# Designing a minibinder against ribosomal-protein-alanine N-acetyltransferase

Our target is ribosomal-protein-alanine N-acetyltransferase from Bacteroidota.

Target sequence: MNLPPYDKFPEIDSETIILREIQDDDIKDVVEISFYDAMPALTVENAKEMQDRINLDYQNGSSIHWGIANKQTNQIMGTLGYYRGFDHGIGELGCVLKSEFYGKGFMTTAMKLAAEFGINYMVLQK

Starting binder: MLFDLDDDALLAFRIYSKPSDKKKDRLILSFHIRGELDENAYKLIDIIENAKDVEDFKEKGKKYLKENAGMDLVEVEPNKFVVKKN

Predicted complex (target, then binder):
């Protein structure tokens, strides 16, 4: 398997979305969809702490998380990632959208891109 | 900790709901991937994206799987689901 961390954070493009690294200046815009270990963020400070833990898990090889950004505006519409490690070649892939972006196929598109990355790049076990 | 899955489970996932100011619950999904997500998984994801709440998903997901794939959606614990062949 080819597991995180990588030399360069892998961005994944489609015609409508970009899966990209979440930056510090995105945090205020993702509070409503931030969670760690199924616990939601209540404040910007909580969301920053959760993102710091996610970034540490990425450096330890146990997760990779993307922002789901609109390709034209670069606006974060949701988040998606693999978490809780890759034991036995199995990944756990989670996704959430901001309320205004549900029902437009963005979740399905993002899940497909990340699943293909898991099979083709991380070489997760079938 | 991973889901405790029956060897015959074709797909396993969790759904969480969080109330939203937008008058519809936000459904947060988590899939255990053991390989490719197939057409049925993507249809379930589409149903999740468009569902009003978890109960709406359960109704539509069970119906789709039984009528179109010969499969059952089984809730093995609250908000935890597996897909099995009939």
């Amino acid at each position: 398997m080819n597991l995180p961390p990588y030399d360069k954070f892998p961005e994944i493009d489609s015609e409508t979305i970009i899966l990209r690294e979440i930056q510090d200046d995105d945090i205020k815009d993702v509070v409503e969809i931030s969670f760690y270990d199924a616990m939601p963020a209540l404040t910007v400070e909580n969301a920053k702490e959760m993102q710091d833990r996610i970034n540490l898990d990425y450096q330890n090889g146990s997760s990779i998380h993307w922002g789901i950004a609109n390709k034209q505006t670069n606006q974060i519409m949701g988040t998606l990632g693999y978490y809780r490690g890759f034991d036995h070649g199995i990944g756990e892939l989670g996704c959430v959208l901001k309320s205004e972006f549900y029902g437009k196929g963005f979740m399905t598109t993002a899940m497909k891109l990340a699943a293909e990355f898991g099979i083709n790049y991380m070489v997760l076990q079938k | 900790m991973l889901f405790d899955l029956d060897d015959d489970a074709l797909l396993a996932f969790r759904i969480y709901s969080k109330p939203s100011d937008k008058k519809k619950d936000r459904l947060i999904l988590s899939f255990h991937i053991r390989g490719e997500l197939d057409e049925n998984a993507y249809k379930l994801i589409d149903i999740i994206e468009n569902a009003k709440d978890v109960e709406d998903f359960k109704e539509k997901g069970k119906k789709y799987l039984k009528e179109n794939a010969g499969m059952d959606l089984v809730e093995v614990e609250p908000n935890k689901f597996v897909v099995k062949k009939n």

Every structure and outcome here is a computed prediction, and none is measured.

## Step 1: F31L and I33R

We begin with the starting binder as our reference, the best design so far. Placed in it, F31L and I33R shift predicted binding unfavorably. L31 keeps the backbone hydrogen bonding to target L93 and the contact with M111. R33, however, loses isoleucine's strand pairing with target G91 and its nonpolar contact with L93. Either mutation could be responsible, and we keep neither.

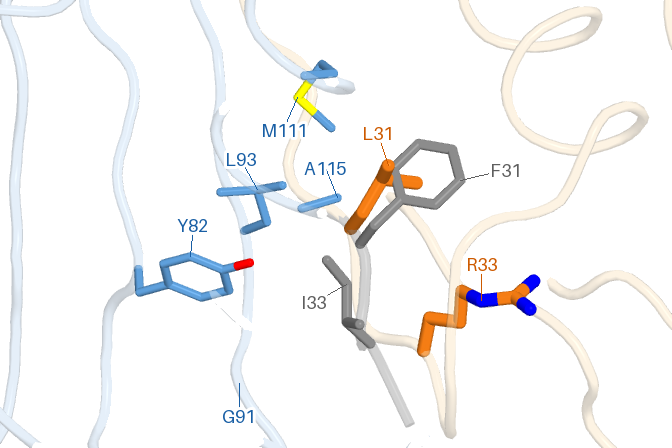
F31L and I33R near target G91, L93 and M111, with old side chains gray, new ones orange and target residues blue. Here and below, any dashes link polar atoms that lie close in one sampled model; the text follows the consensus of the predictions, so the two can differ.

## Step 2: I45N

I45N is worth a look, because it greatly impairs predicted binding. This binder helix position rests against target M107, T108 and M111 both before and after. The likely trouble is chemistry: a polar amide is a poor partner for greasy methionines. We keep isoleucine.

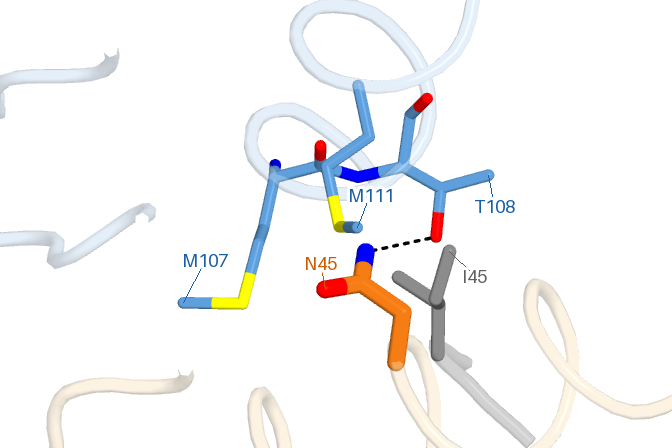
I45N beside target M107, T108 and M111.

## Step 3: I33S and R34M

Carrying I33S and R34M, the binder forms a predicted interaction that roughly matches the reference's, so we take neither. S33 gives up the pairing with target G91 and the contact with L93, while position 34 stays peripheral. So losing those contacts need not be costly, and may not explain step 1.

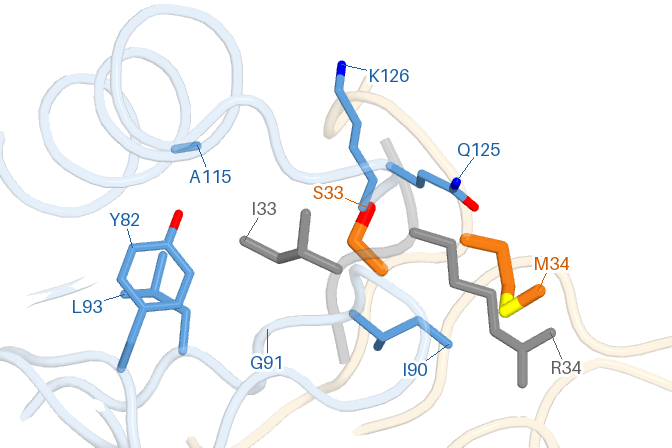
I33S and R34M near target I90, G91, L93 and K126.

## Step 4: E49F

E49F leaves predicted binding about where it was, and the reference stands. Glutamate hydrogen bonds to the target backbone from G103 to T108. Phenylalanine retains only a backbone link to G103, but lies against target C95, L97, Y102 and M107. Nonpolar contact plausibly makes up for the lost bonds.

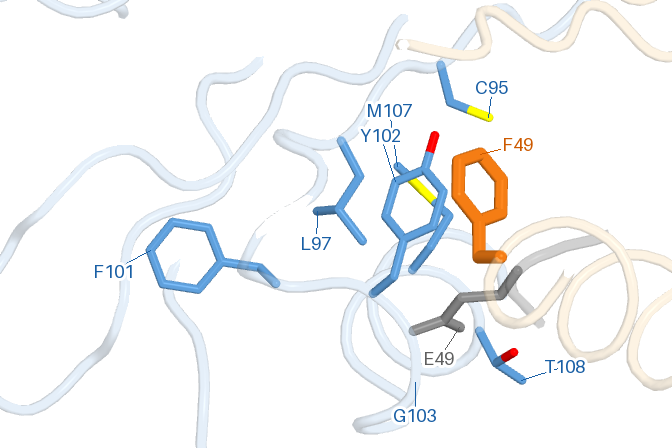
E49F among target C95, L97, Y102, G103 and M107.

## Step 5: S20T and N50A

S20T with N50A is worth a look, because it hardly moves predicted binding. The binder loses S20's hydrogen bond to target S99 and N50's faint contact with G103, so neither seems essential here. The reference is unchanged.

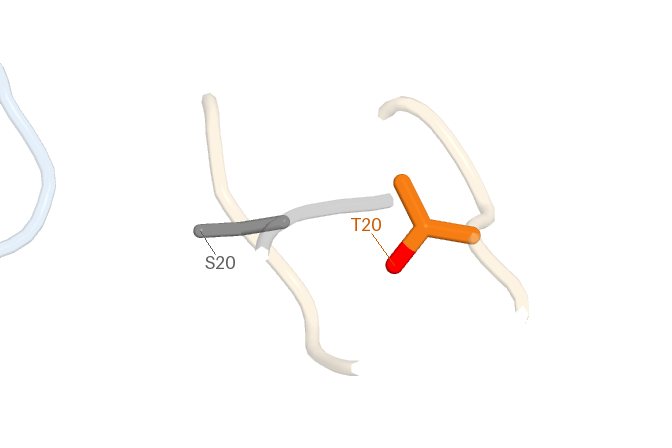
S20T, with the old binder laid onto the new pose and no target residue close enough to draw.

## Step 6: D46E

With D46E, the predicted interaction is about as strong as the reference's. Both acids only graze target T108, so the extra length seems to offer little. We stay with aspartate.

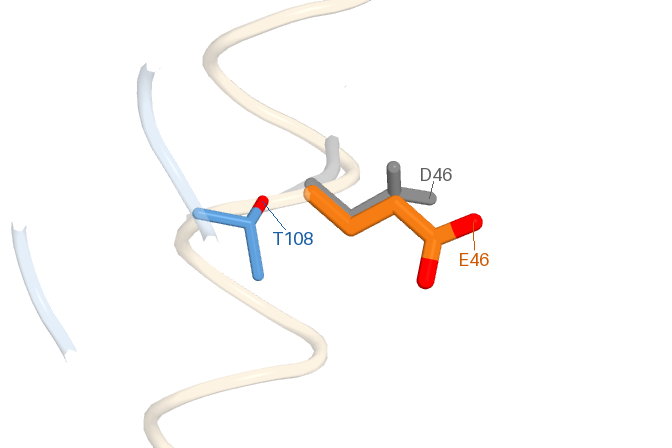
D46E beside target T108.

## Step 7: E49I

E49I shifts predicted binding very unfavorably, and we discard it. Isoleucine touches target Y102 and M107, but glutamate's backbone hydrogen bonds vanish and the pose moves. Since phenylalanine is tolerated, greasiness alone is an unlikely cause. Branching right beside the backbone may fit this helix position poorly.

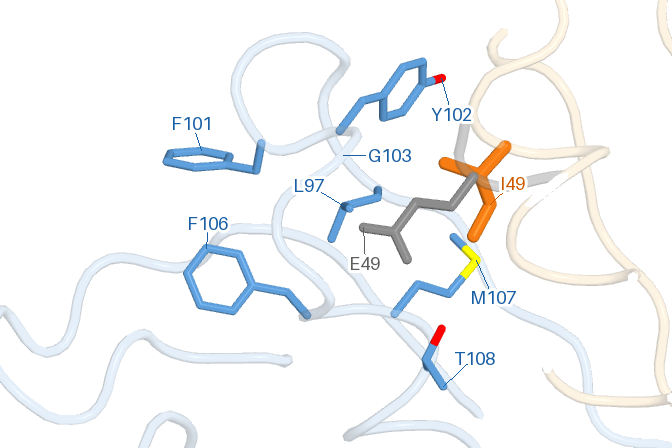
E49I near target L97, Y102, G103 and M107.

## Step 8: R34K

R34K is worth a look, because it leaves predicted binding essentially unmoved. Arginine only brushes the target, whereas lysine settles against its I90 and E92. The closer contact brings no evident benefit, so we keep arginine.

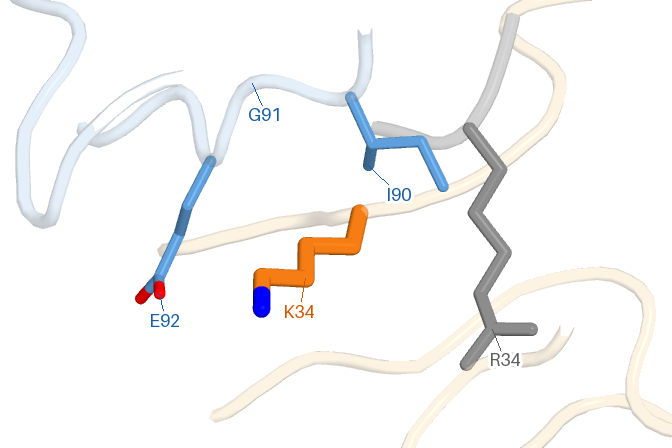
R34K near target I90, G91 and E92, with the old binder laid onto the new pose.

## Step 9: S30G and H32S

Carrying S30G and H32S, the binder about matches the reference in predicted binding. Position 30 trades a hydrogen bond to target E92 for a backbone bond to Y102. S32 keeps histidine's link to target E92 and adds Y83. The pose shifts and binder I33 leaves target L93, so gains and losses may cancel. Neither mutation stays.

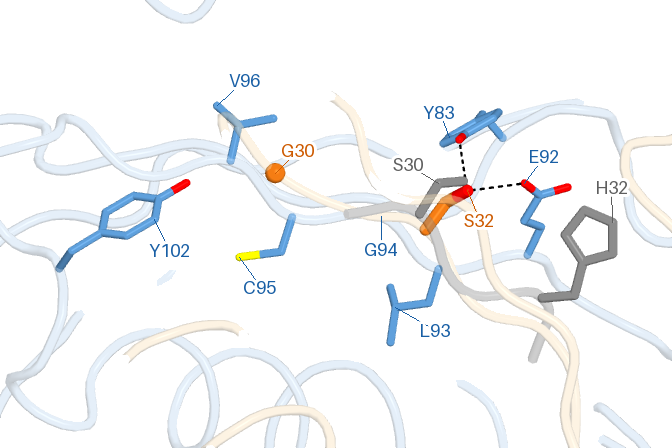
S30G and H32S near target Y83, E92 and Y102, with the old binder laid onto the new pose.

## Step 10: R26W and E49T

R26W and E49T together shift predicted binding unfavorably, and we drop both. Tryptophan loses arginine's salt bridge to target E32 and hydrogen bond to S99, making just a backbone bond to Y102. T49 retains only the contact with target M107. Threonine branches like isoleucine, which fits our earlier suspicion, but we cannot divide the blame.

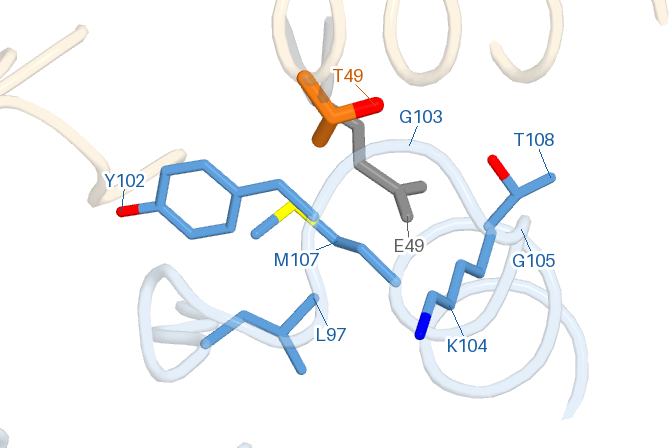
E49T near target Y102, G103 and M107.

## Step 11: A12E

A12E is worth a look, because it improves predicted binding. Neither residue makes a lasting target contact at this strand position. Elsewhere, binder F31 gains contact with target C95 and M107, while E49 loses its bond to the T108 backbone. The effect appears indirect, and the contacts leave its cause unclear. This design becomes the reference.

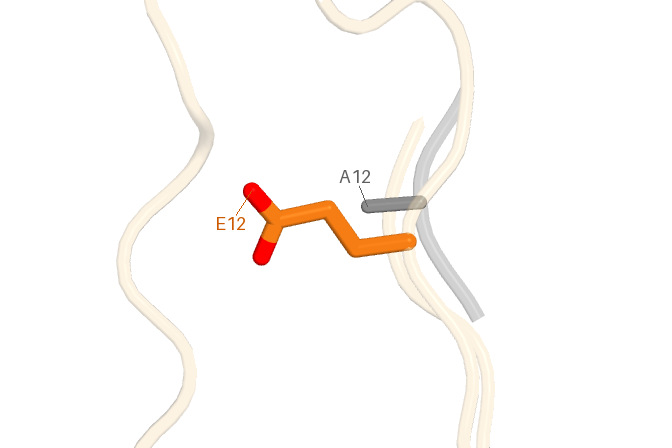
A12E, with no target residue close enough to draw.

## Step 12: L27D and E49D

Carrying L27D and E49D, the binder forms a stronger predicted interaction than the new reference does. Loop position 27 only skims target Y102, before and after. The shorter D49 still hydrogen bonds to target G103 and touches M107, but gives up glutamate's wider reach. The contacts do not explain the gain, and neither mutation can claim it alone. Both join A12E in the reference.

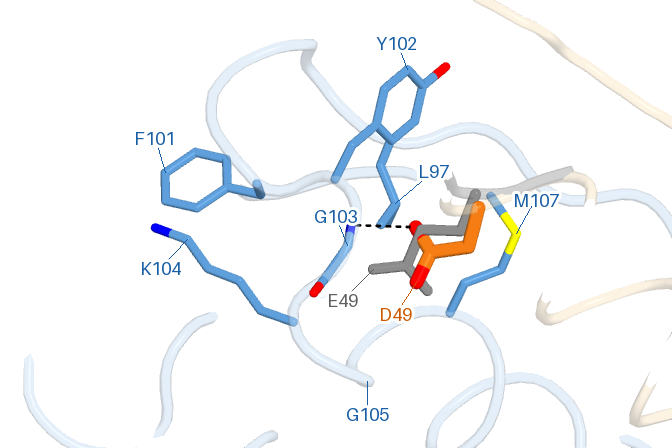
E49D near target Y102, G103 and M107.

## Step 13: R26K and I28V

R26K and I28V shift predicted binding unfavorably, so the reference holds. In its current pose, R26 leans on target Y102, as lysine does too. I28 rests against target E32, a contact the smaller valine loses. That suggests reach matters at 28, although the lysine may contribute.

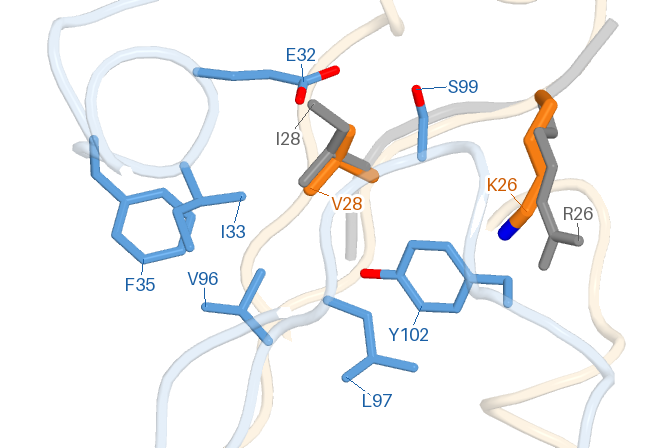
R26K and I28V near target E32, V96 and Y102.

## Step 14: K18L and D27L

K18L with D27L is worth a look, because it sharply impairs predicted binding. Leucine at 18 still meets target F35, but cannot make lysine's hydrogen bond to the E32 backbone. L27 gains a backbone bond to target Y102, yet the pose shifts and binder Y16 and S20 lose their contacts with target F35 and S99. The lysine may be an anchor, though this pair cannot establish that. We keep neither.

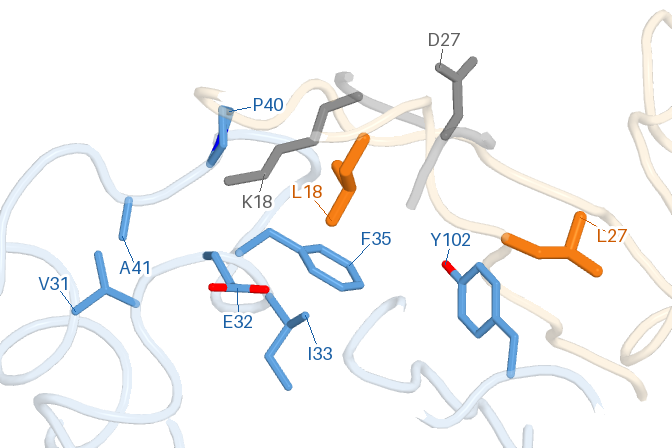
K18L and D27L near target E32, F35 and Y102.

## Step 15: I28R and L29V

With I28R and L29V, the predicted interaction is far weaker than the reference's, and we discard both. R28 touches target F35 instead of E32, and V29 loses the backbone bond to Y102. Binder Y16 and K18 also come away from target F35, perhaps crowded out by the arginine.

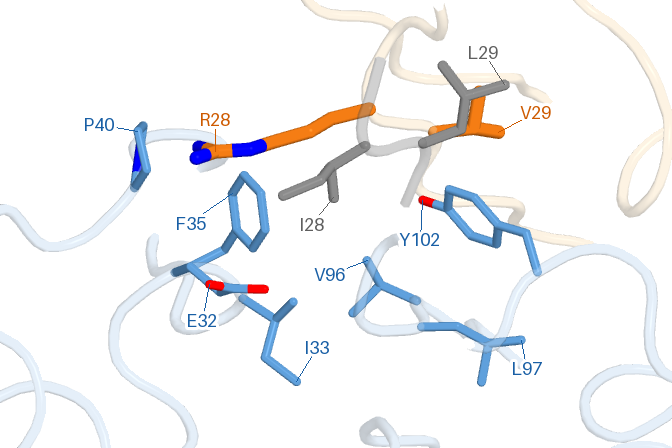
I28R and L29V near target E32, F35 and Y102.

## Step 16: D46I

D46I shifts predicted binding very unfavorably, so aspartate stays. It only grazes target T108, yet with isoleucine the binder cannot be placed reliably, and we have no trustworthy contacts to interpret. Given the earlier tolerance of glutamate, this helix position may prefer an acid, but that is conjecture.

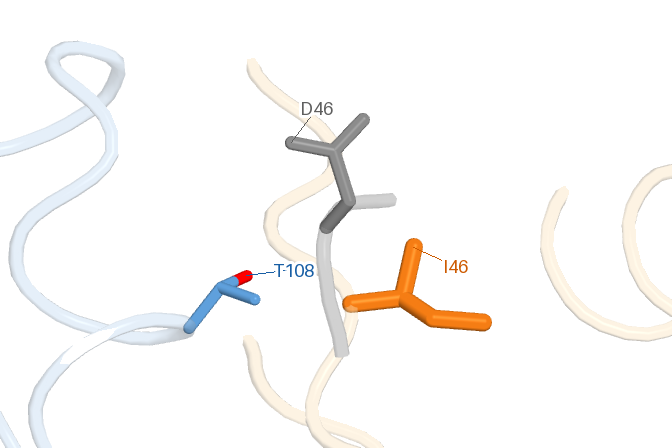
D46I beside target T108, with the variant laid onto the earlier design's pose.

## Step 17: D27L and S30G

D27L with S30G is worth a look, because it impairs predicted binding. Position 27 remains marginal to target Y102, while glycine loses serine's contact with target F35 and V96. Glycine may loosen the strand, but it is tolerated in step 9, with a different partner and reference. Restoring L27 could also matter. We keep neither.

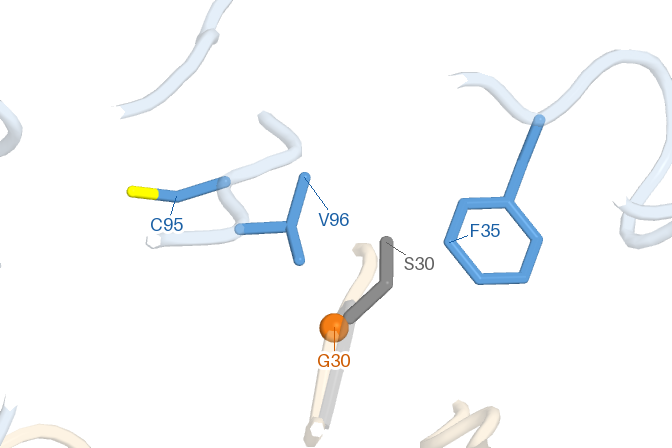
S30G near target F35, C95 and V96.

## What this target wants

The best design overall comes from step 12 and carries A12E, L27D and E49D. Its predicted binding is far better than the starting binder's, and its interface is modelled with confidence.

Final binder: MLFDLDDDALLEFRIYSKPSDKKKDRDILSFHIRGELDENAYKLIDIIDNAKDVEDFKEKGKKYLKENAGMDLVEVEPNKFVVKKN

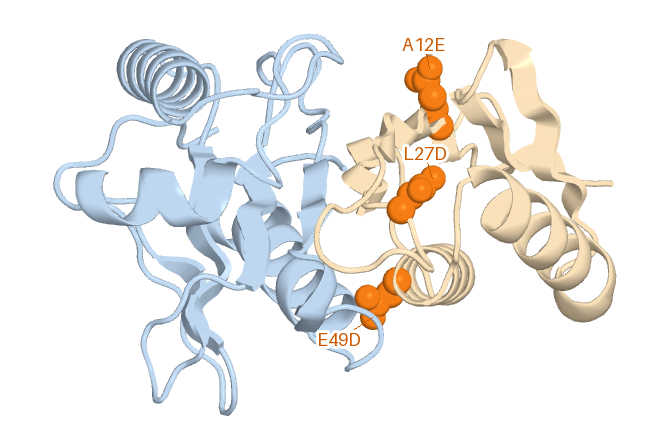
The final complex, with the target pale blue, the binder pale orange and side chains that differ from the start as orange spheres.

The predictions favor a binder strand that pairs with the target's own. In the final model, binder F31 and I33 hydrogen bond to the backbones of target C95 and L93, an alignment shifted from the start, and H32 bonds to target E92. Binder F31, Y42 and I45 cover target M111, with F31 and I45 also reaching M107. The clearest lesson is to keep position 45 hydrophobic.

Around target E32 and F35, the predictions favor retaining the binder's aromatic Y16, hydrogen-bonding K18 and nonpolar I28, although the evidence for the last two comes from paired mutations. Binder L29 adds a backbone bond to target Y102.

At binder position 49, facing target G103 and M107, the favored design has aspartate, while glutamate and phenylalanine are about equal in the starting binder. Acids at binder positions 12, 27 and 46 also belong to the favored design despite little direct contact. Finally, the predictions argue against asparagine at 45, isoleucine at 46 or 49 and, less certainly, threonine at 49.